Engineer: The target is a ferroxidase from Fungi incertae sedis: MASLSDSEYHDRSSQAMDALTEYFEDLGDELENDNYDVEYSSGVLTLKLATHGTYVINKQPPNKQIWLSSPFSGPERYDYDQEKKTWFCRHKDESLGTLLSREVSEALETDVVVPIN

The starting nanobody, numbered sequentially along its chain, is: QVQLQESGGGLVQPGGSLRLSCAASGFTFDDLAMSWVRQAPGEGREWVSAISRRGSSSYYADSVKGRFTIARDNVKNTLYLLMDSLKSDDTAVYYCARGKRAVIATNEFDIWGQGTQVTVSS

Predicted structure:
Amino acid sequence: MASLSDSEYHDRSSQAMDALTEYFEDLGDELENDNYDVEYSSGVLTLKLATHGTYVINKQPPNKQIWLSSPFSGPERYDYDQEKKTWFCRHKDESLGTLLSREVSEALETDVVVPIN
Amino acid sequence: QVQLQESGGGLVQPGGSLRLSCAASGFTFDDLAMSWVRQAPGEGREWVSAISRRGSSSYYADSVKGRFTIARDNVKNTLYLLMDSLKSDDTAVYYCARGKRAVIATNEFDIWGQGTQVTVSS
């Protein structure tokens, strides 16, 4: 029943949000889609995917979580699993990276591997 | 001429550690994500790890997560794989691979090294 310290939560969640932002910005540069947009501000990442709407991914410090609002699959919450070294949803048995990789790959019809650990 | 040259493989006992290096030449190294891919005897190639072009983000197969660390030195044009807590299942030829894209991908590589053998045996 080990929990993250506040310091470790901040470090891990900031790493994840920065990695997501960098990846989706680089992906946007590779894509030629006018309706694609990425914005990160104040712990909230907004990813506009043309035909599928907008993802909102945010830090949730009081819960030591990352929260997702997917236009495809709805809301979900992720804890950092220290054994798996990833942001994970236990009831879905699925990581944030796996969900985003699958959904964004399908939406953009290209291979997307979201690199958060 | 585009080249990738791996080194650092060898024989190691279970629980041991190795550091693999991959020297890159003939292209702009920091324009592309890089990966390590391994192939065990008689099996297909298995993607192991990738690192973003700037080295700020890294990604791992579940089988190696927490034990392996990928890194890059964009000044020396070198990719690394630090392998700890090695198991017999890690025995394979390890290849350095250049992605076709600027973003990380787990497939679609256009340039491969010749590979370096890692053998984990008791």

Analyst: All structures and effects on binding here are computational predictions, not measurements.

Engineer: What does Ser52Leu do in the binder's CDR2? The serine only grazes target Glu22.

Analyst: Computed binding goes down, so the starting design remains the parent. The variant has no reliable placement on the target. Leucine may be too bulky and greasy for a spot beside an acidic side chain.

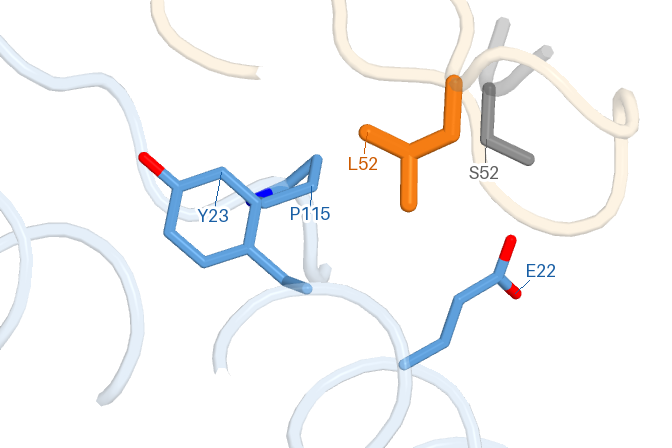
Ser52Leu is shown with the old side chain in gray, the new one in orange, and target Glu22, Tyr23 and Pro115 in blue. Here and below, any dashes link polar atoms that lie close in one sampled model; the text follows the consensus of the predictions, so the two can differ.

Engineer: What about Ser58Gly, also in CDR2? This serine makes a backbone hydrogen bond to target Asn117.

Analyst: It comes out ahead in the prediction and becomes the parent. Glycine keeps that bond, which needs no side chain. Elsewhere, binder Ser52 gains a hydrogen bond to target Glu22, and binder Arg53 a salt bridge with target Asp29. Glycine's backbone freedom may let the loop settle against this acidic helix.

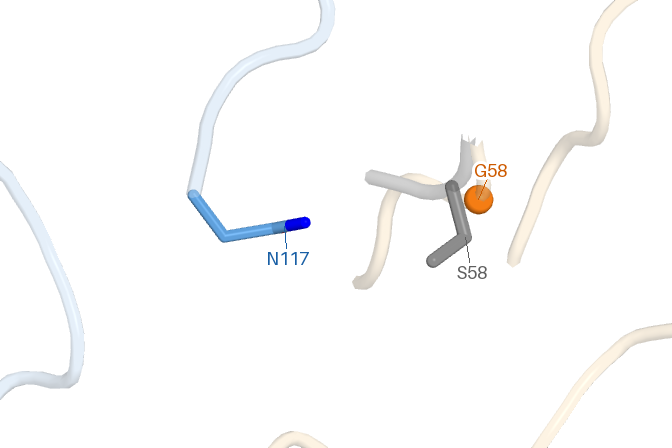
Ser58Gly is shown beside target Asn117.

Engineer: And Asp31Lys with Leu32Tyr? Neither of these CDR1 residues has a steady contact with the target.

Analyst: The pair is predicted to improve binding, and both replacements are carried forward. The new side chains have no steady contacts either. Binder Ala102 gains a backbone hydrogen bond to target Glu30, while binder Arg54 loses its salt bridge with target Asp26 and binder Gly58 its bond to target Asn117. A more positive binder plausibly suits this acidic surface, but neither replacement can be credited alone.

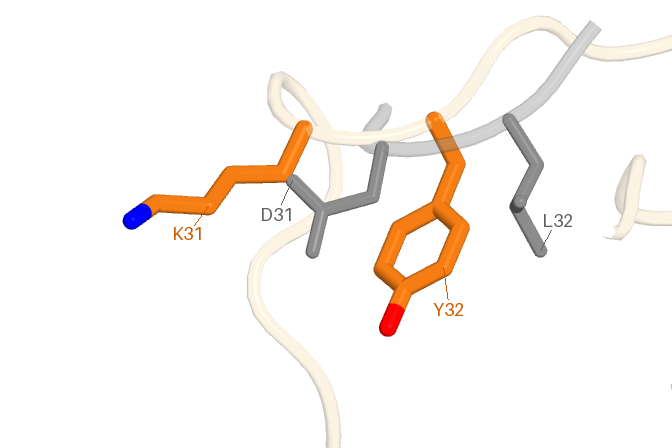
Asp31Lys and Leu32Tyr are shown, with no target residue near enough to draw.

Engineer: How does Arg54Ser in CDR2 fare alongside Ala105Leu in CDR3? The arginine forms salt bridges with target Glu22 and Glu25, plus a backbone hydrogen bond to Glu22. The alanine has no lasting contact.

Analyst: Computed binding drops sharply, and the parent stays. The model cannot place this variant with confidence. Removing the arginine's charge pairing is a likely cause, though the leucine may contribute.

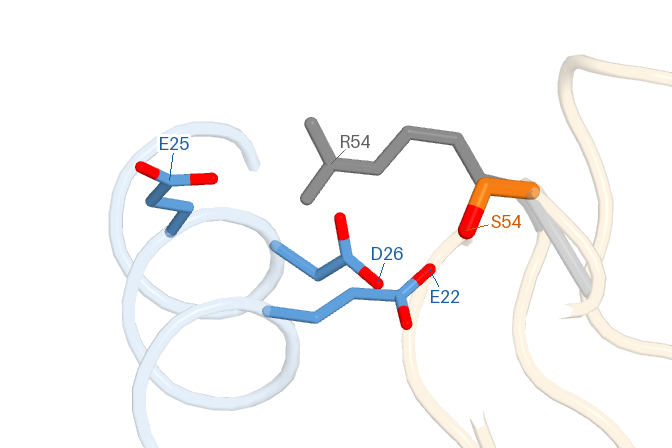
Arg54Ser is laid onto the parent's pose, near target Glu22, Glu25 and Asp26.

Engineer: In CDR3, Ala102 rests against target Glu30 and makes a backbone hydrogen bond to it. What happens with Ala102His?

Analyst: It falls far behind the parent in the prediction. No dependable arrangement of the complex emerges. With the backbone so close to the target helix, there may be too little room for a ring.

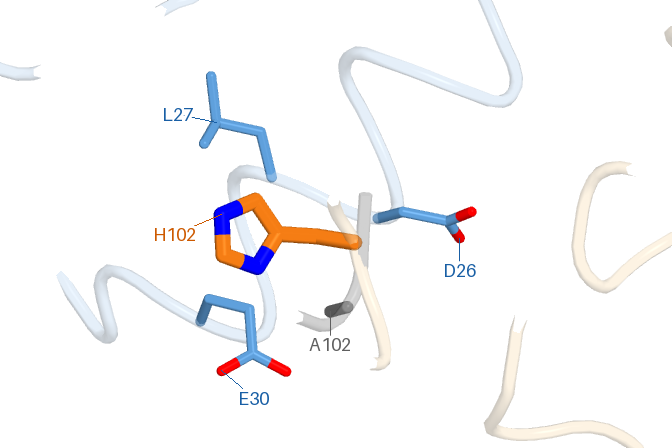
Ala102His is shown with target Asp26, Leu27 and Glu30.

Engineer: What about Ile104Pro in the same loop? The isoleucine only brushes target Tyr23, Val113 and Pro115.

Analyst: Computed binding goes up, making this the new parent. The proline just skims target Tyr23. Binder Ser57 now lies against target Pro115, binder Ser52 stops leaning on target Glu22, and binder Glu108 is no longer close to the like charge of target Asp111. Proline may hold CDR3 in a favorable shape and ease that repulsion, while touching little itself.

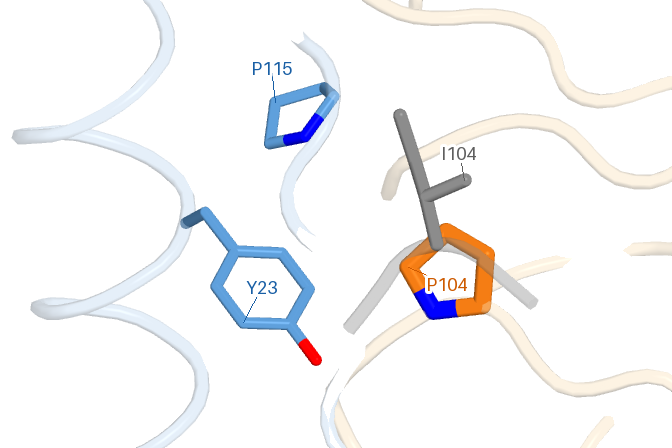
Ile104Pro is shown with target Tyr23 and Pro115.

Engineer: Suppose Arg54His and Arg101Lys come together. Binder Arg54 lies against target Glu22 and pairs with it and Glu25. In CDR3, Arg101 lies along target Glu30, forms a salt bridge with it, and hydrogen-bonds to the backbone of target Asp111.

Analyst: This is predicted to impair binding severely, so neither is kept. His54 touches Glu22 and makes a backbone hydrogen bond to it, and Lys101 still touches Glu30, but the salt bridges at both positions and the Asp111 bond are gone. Histidine is mostly neutral and lysine lacks arginine's broad hydrogen-bonding head, so either could contribute.

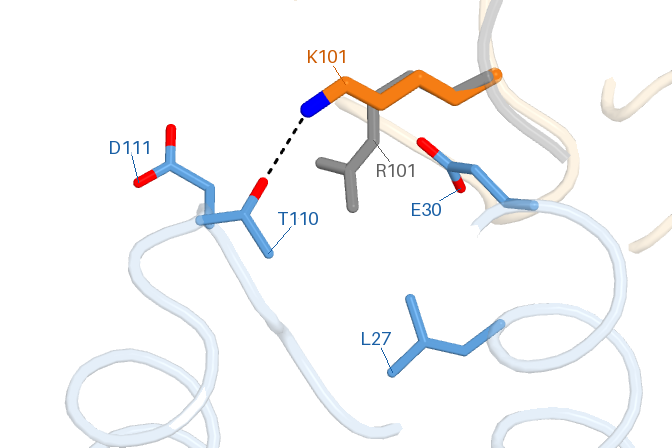
Arg101Lys is shown with target Leu27, Glu30, Thr110 and Asp111.

Engineer: And Tyr59Leu in CDR2? The tyrosine covers target Val113 and Pro115 and hydrogen-bonds to the Val113 backbone.

Analyst: Computed binding is essentially unchanged, and the parent keeps its tyrosine. Leucine retains only the Pro115 contact, while binder Pro104 settles against target Tyr23. Hydrophobic contact with this target loop may be enough, or the closer fit of Pro104 may offset the lost bond.

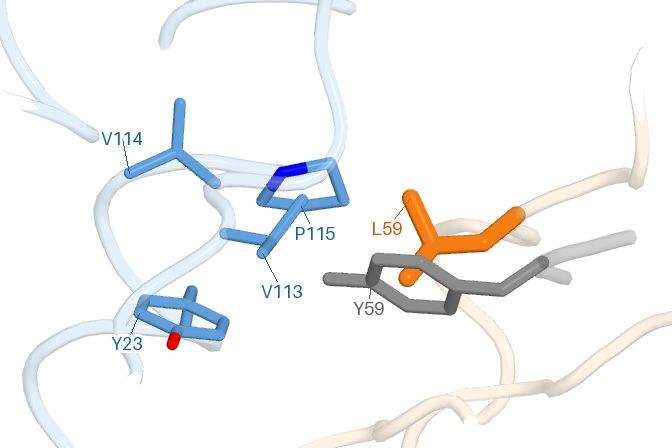
Tyr59Leu is shown with target Tyr23, Val113, Val114 and Pro115.

Engineer: What comes of Val103Ile with Ala105Leu in CDR3? The valine nestles against target Tyr23, Asp26 and Leu27, while the alanine has no steady partner.

Analyst: The variant comes out behind in the prediction and is set aside. Isoleucine touches the same target residues and Leu105 finds no steady contact, but binder Arg53 no longer presses against target Asp26. Extra bulk at either position might shift the fit along the helix.

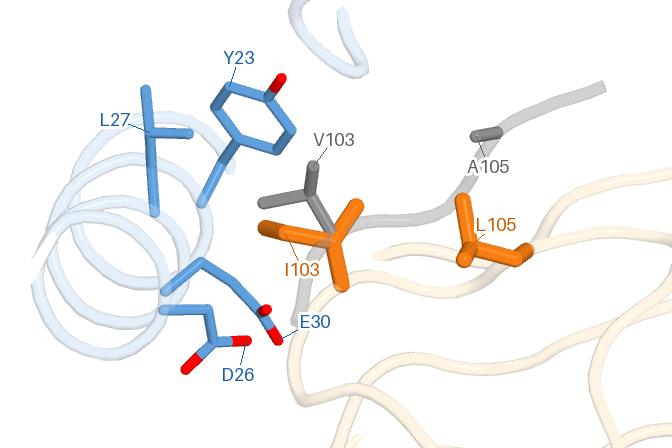
Val103Ile and Ala105Leu are shown with target Tyr23, Asp26, Leu27 and Glu30.

Engineer: What does Ala102Asn do, given the alanine's backbone hydrogen bond to target Glu30?

Analyst: Computed binding falls steeply relative to the parent. The variant's position on the target is uncertain, so its contacts cannot be read. As with histidine, a side chain larger than a methyl group may not fit.

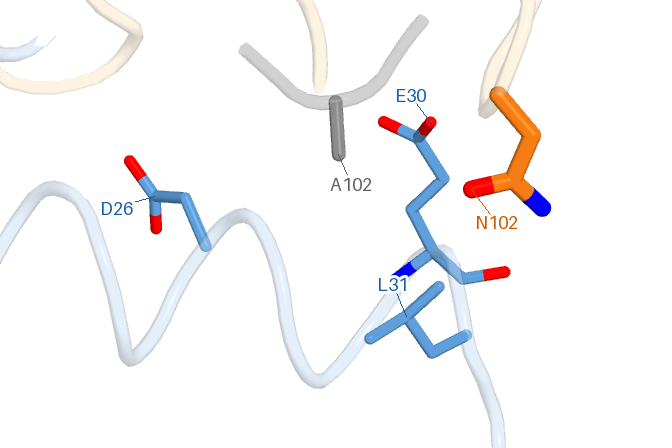
Ala102Asn is overlaid on the parent's pose, with target Asp26, Glu30 and Leu31.

Engineer: And Arg101Thr? That replaces the arginine linking target Glu30 and the backbone of target Asp111.

Analyst: It is predicted to impair binding greatly, and the arginine stays. No trustworthy bound structure results. Threonine is short and uncharged, so it probably cannot reproduce either link.

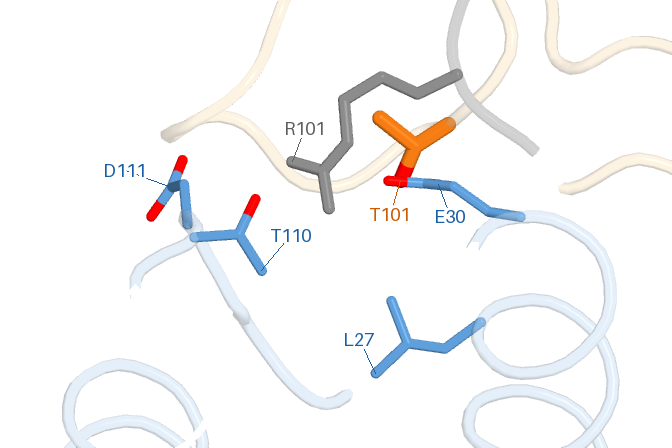
Arg101Thr is laid onto the parent's pose, beside target Leu27, Glu30, Thr110 and Asp111.

Engineer: How about Arg54Gly with Ser57Thr in CDR2? The arginine pairs with target Glu22 and Glu25, and the serine rests on target Pro115.

Analyst: Computed binding goes down, and the parent is retained. Gly54 hardly reaches Glu22, while Thr57 keeps the Pro115 contact and adds a hydrogen bond to Glu22. That bond may be too little to make up for the missing salt bridges, though the two replacements cannot be separated here.

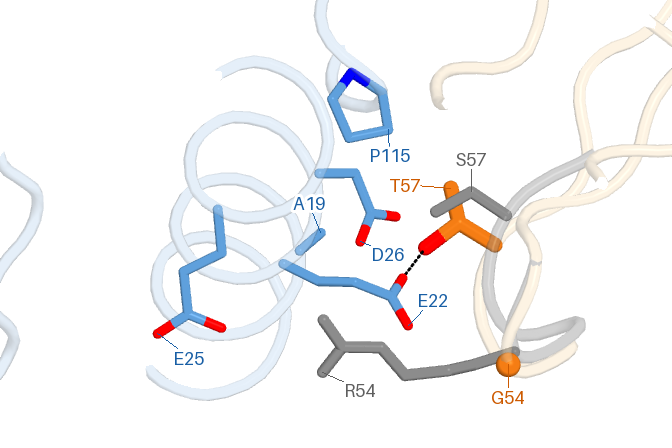
Ser57Thr and Arg54Gly are shown with target Ala19, Glu22, Glu25, Asp26 and Pro115.

Engineer: What about Ser56Lys in CDR2 together with Ala102Arg? The serine hydrogen-bonds to target Glu22, and the alanine has its backbone bond to target Glu30.

Analyst: The pair lands far behind the parent in the prediction. Lys56 touches Glu22 without the hydrogen bond, and Arg102 keeps the backbone bond and lies against Glu30. Neither forms a salt bridge. Even beside acidic residues, added positive charge seems not to compensate for a lost bond or possible crowding.

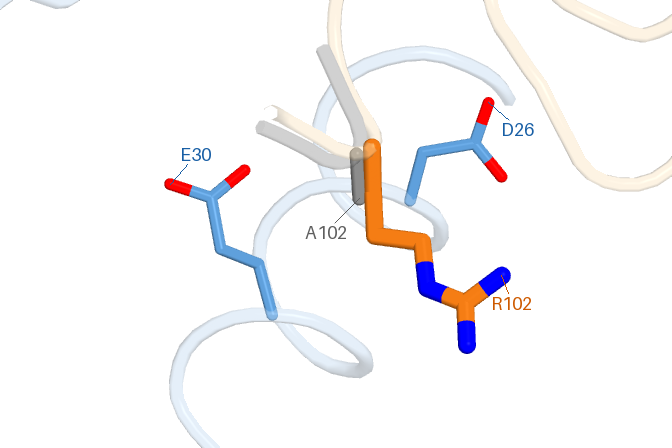
Ala102Arg is shown with target Asp26 and Glu30.

Engineer: And Ser56Asn with Tyr59His? The serine bonds to target Glu22, while the tyrosine sits on target Val113 and Pro115 and bonds to the Val113 backbone.

Analyst: Computed binding goes down a long way, so the parent stands. The model settles on no convincing complex. Asparagine may misplace the bond to Glu22, and histidine may be too polar for a patch that accepts leucine, but their shares are unknown.

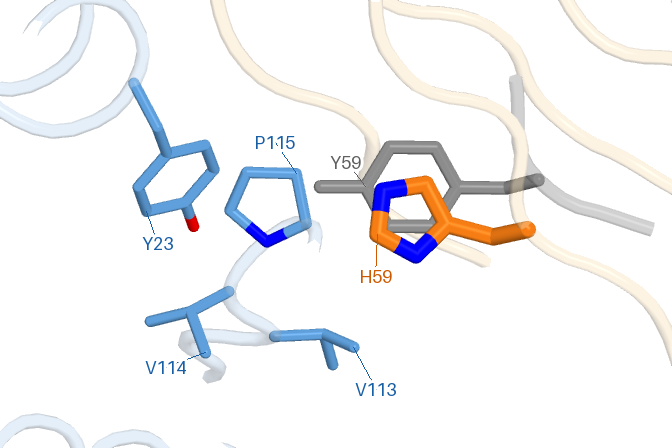
Tyr59His is shown with target Tyr23, Val113, Val114 and Pro115.

Engineer: What happens with Arg101Ala, which shortens the side chain that reaches target Glu30 and Asp111?

Analyst: It comes out behind in the prediction and is not kept. Alanine makes only glancing contact with Glu30, and binder Ser52 comes to rest against target Glu22. The missing salt bridge and hydrogen bond probably account for the decline, but the contacts do not explain why alanine costs less than threonine.

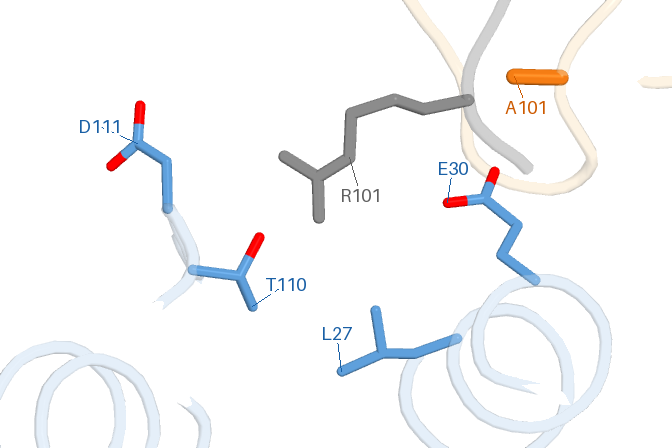
Arg101Ala is shown with target Leu27, Glu30, Thr110 and Asp111.

Engineer: In CDR2, Arg53 lies against target Asp26 and forms salt bridges with it and Asp29. How does Arg53Lys fare?

Analyst: Computed binding drops heavily compared with the parent. Lysine keeps the Asp26 contact and both salt bridges, so the contacts leave this unexplained. Arginine's flat guanidinium group may span the aspartates with better geometry than a single amine.

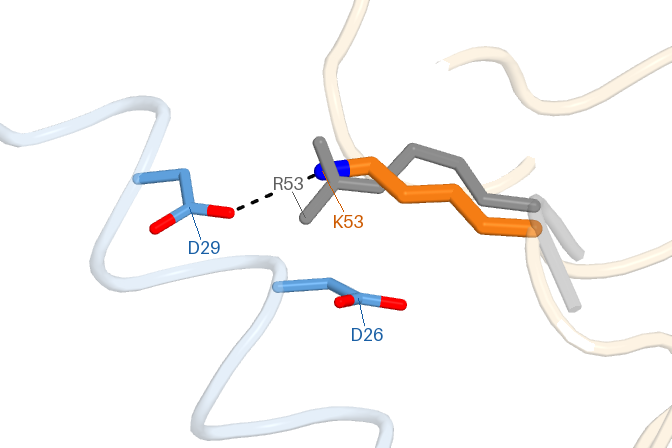
Arg53Lys is shown with target Asp26 and Asp29.

Engineer: What about Tyr59Val with Val103Phe? The tyrosine engages target Val113 and Pro115, and the valine at 103 meets target Tyr23, Asp26 and Leu27.

Analyst: Together they are predicted to impair binding strongly, and neither is carried forward. Val59 holds only Pro115. Phe103 keeps Tyr23 and Leu27 but trades Asp26 for target Glu30, and binder Ser57 picks up target Ala19. The ring may be too large for its niche, and valine may cover the target loop too thinly.

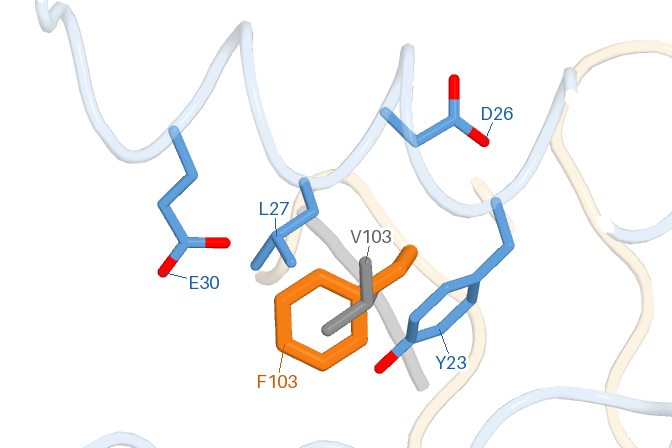
Val103Phe is shown with target Tyr23, Asp26, Leu27 and Glu30.

Engineer: And Arg53Tyr, at the arginine paired with target Asp26 and Asp29?

Analyst: It trails the parent by a wide margin in the prediction. Where it would sit on the target is unresolved. Tyrosine has no positive charge for the aspartates, and taken with the lysine variant, this suggests that both arginine's charge and its shape matter.

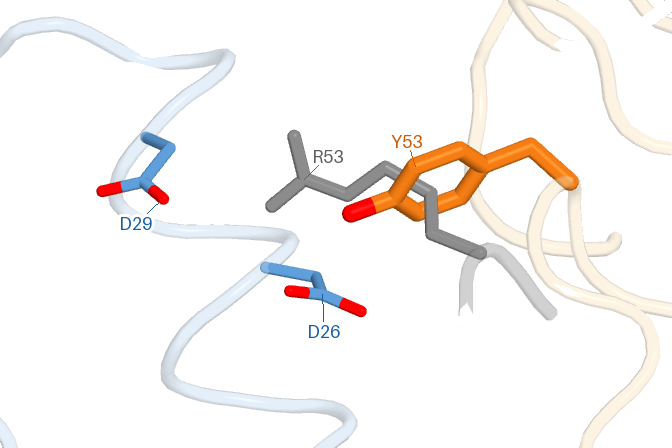
Arg53Tyr is shown with target Asp26 and Asp29.

Engineer: Which design comes out best overall?

Analyst: The parent carrying Asp31Lys, Leu32Tyr, Ser58Gly and Ile104Pro, which is far ahead of the start in the prediction and has a confidently modelled interface. Its sequence is: QVQLQESGGGLVQPGGSLRLSCAASGFTFDKYAMSWVRQAPGEGREWVSAISRRGSSGYYADSVKGRFTIARDNVKNTLYLLMDSLKSDDTAVYYCARGKRAVPATNEFDIWGQGTQVTVSS

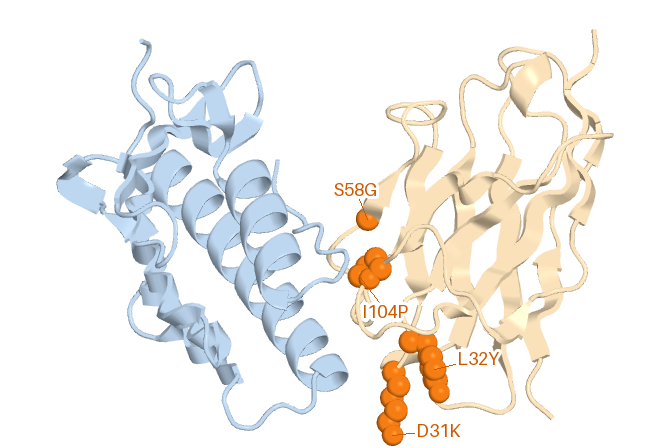
The whole final complex is shown with the target in pale blue, the binder in pale orange, and side chains that differ from the start as orange spheres.

Engineer: So what does this target want from a binder?

Analyst: The predictions favor arginines along its acidic helix: binder Arg53 against target Asp26 and Asp29, and binder Arg101 against target Glu30 and the nearby Asp111 backbone. Binder Arg54, paired with target Glu22 and Glu25, also looks important, though no variant changes it alone.

Around these, they favor compact binder residues: alanine at 102 and, judging from paired replacements, serine at 56 to bond with target Glu22 and valine at 103 against target Tyr23 and Leu27. At binder position 59, tyrosine or leucine can cover target Pro115. Glycine at 58, proline at 104 and the Lys31 and Tyr32 pair raise computed binding with little direct contact, perhaps through loop shape and overall charge.

The predictions argue against replacing the interface arginines, even with lysine, against enlarging position 102, and more tentatively against extra bulk at 56 or 103.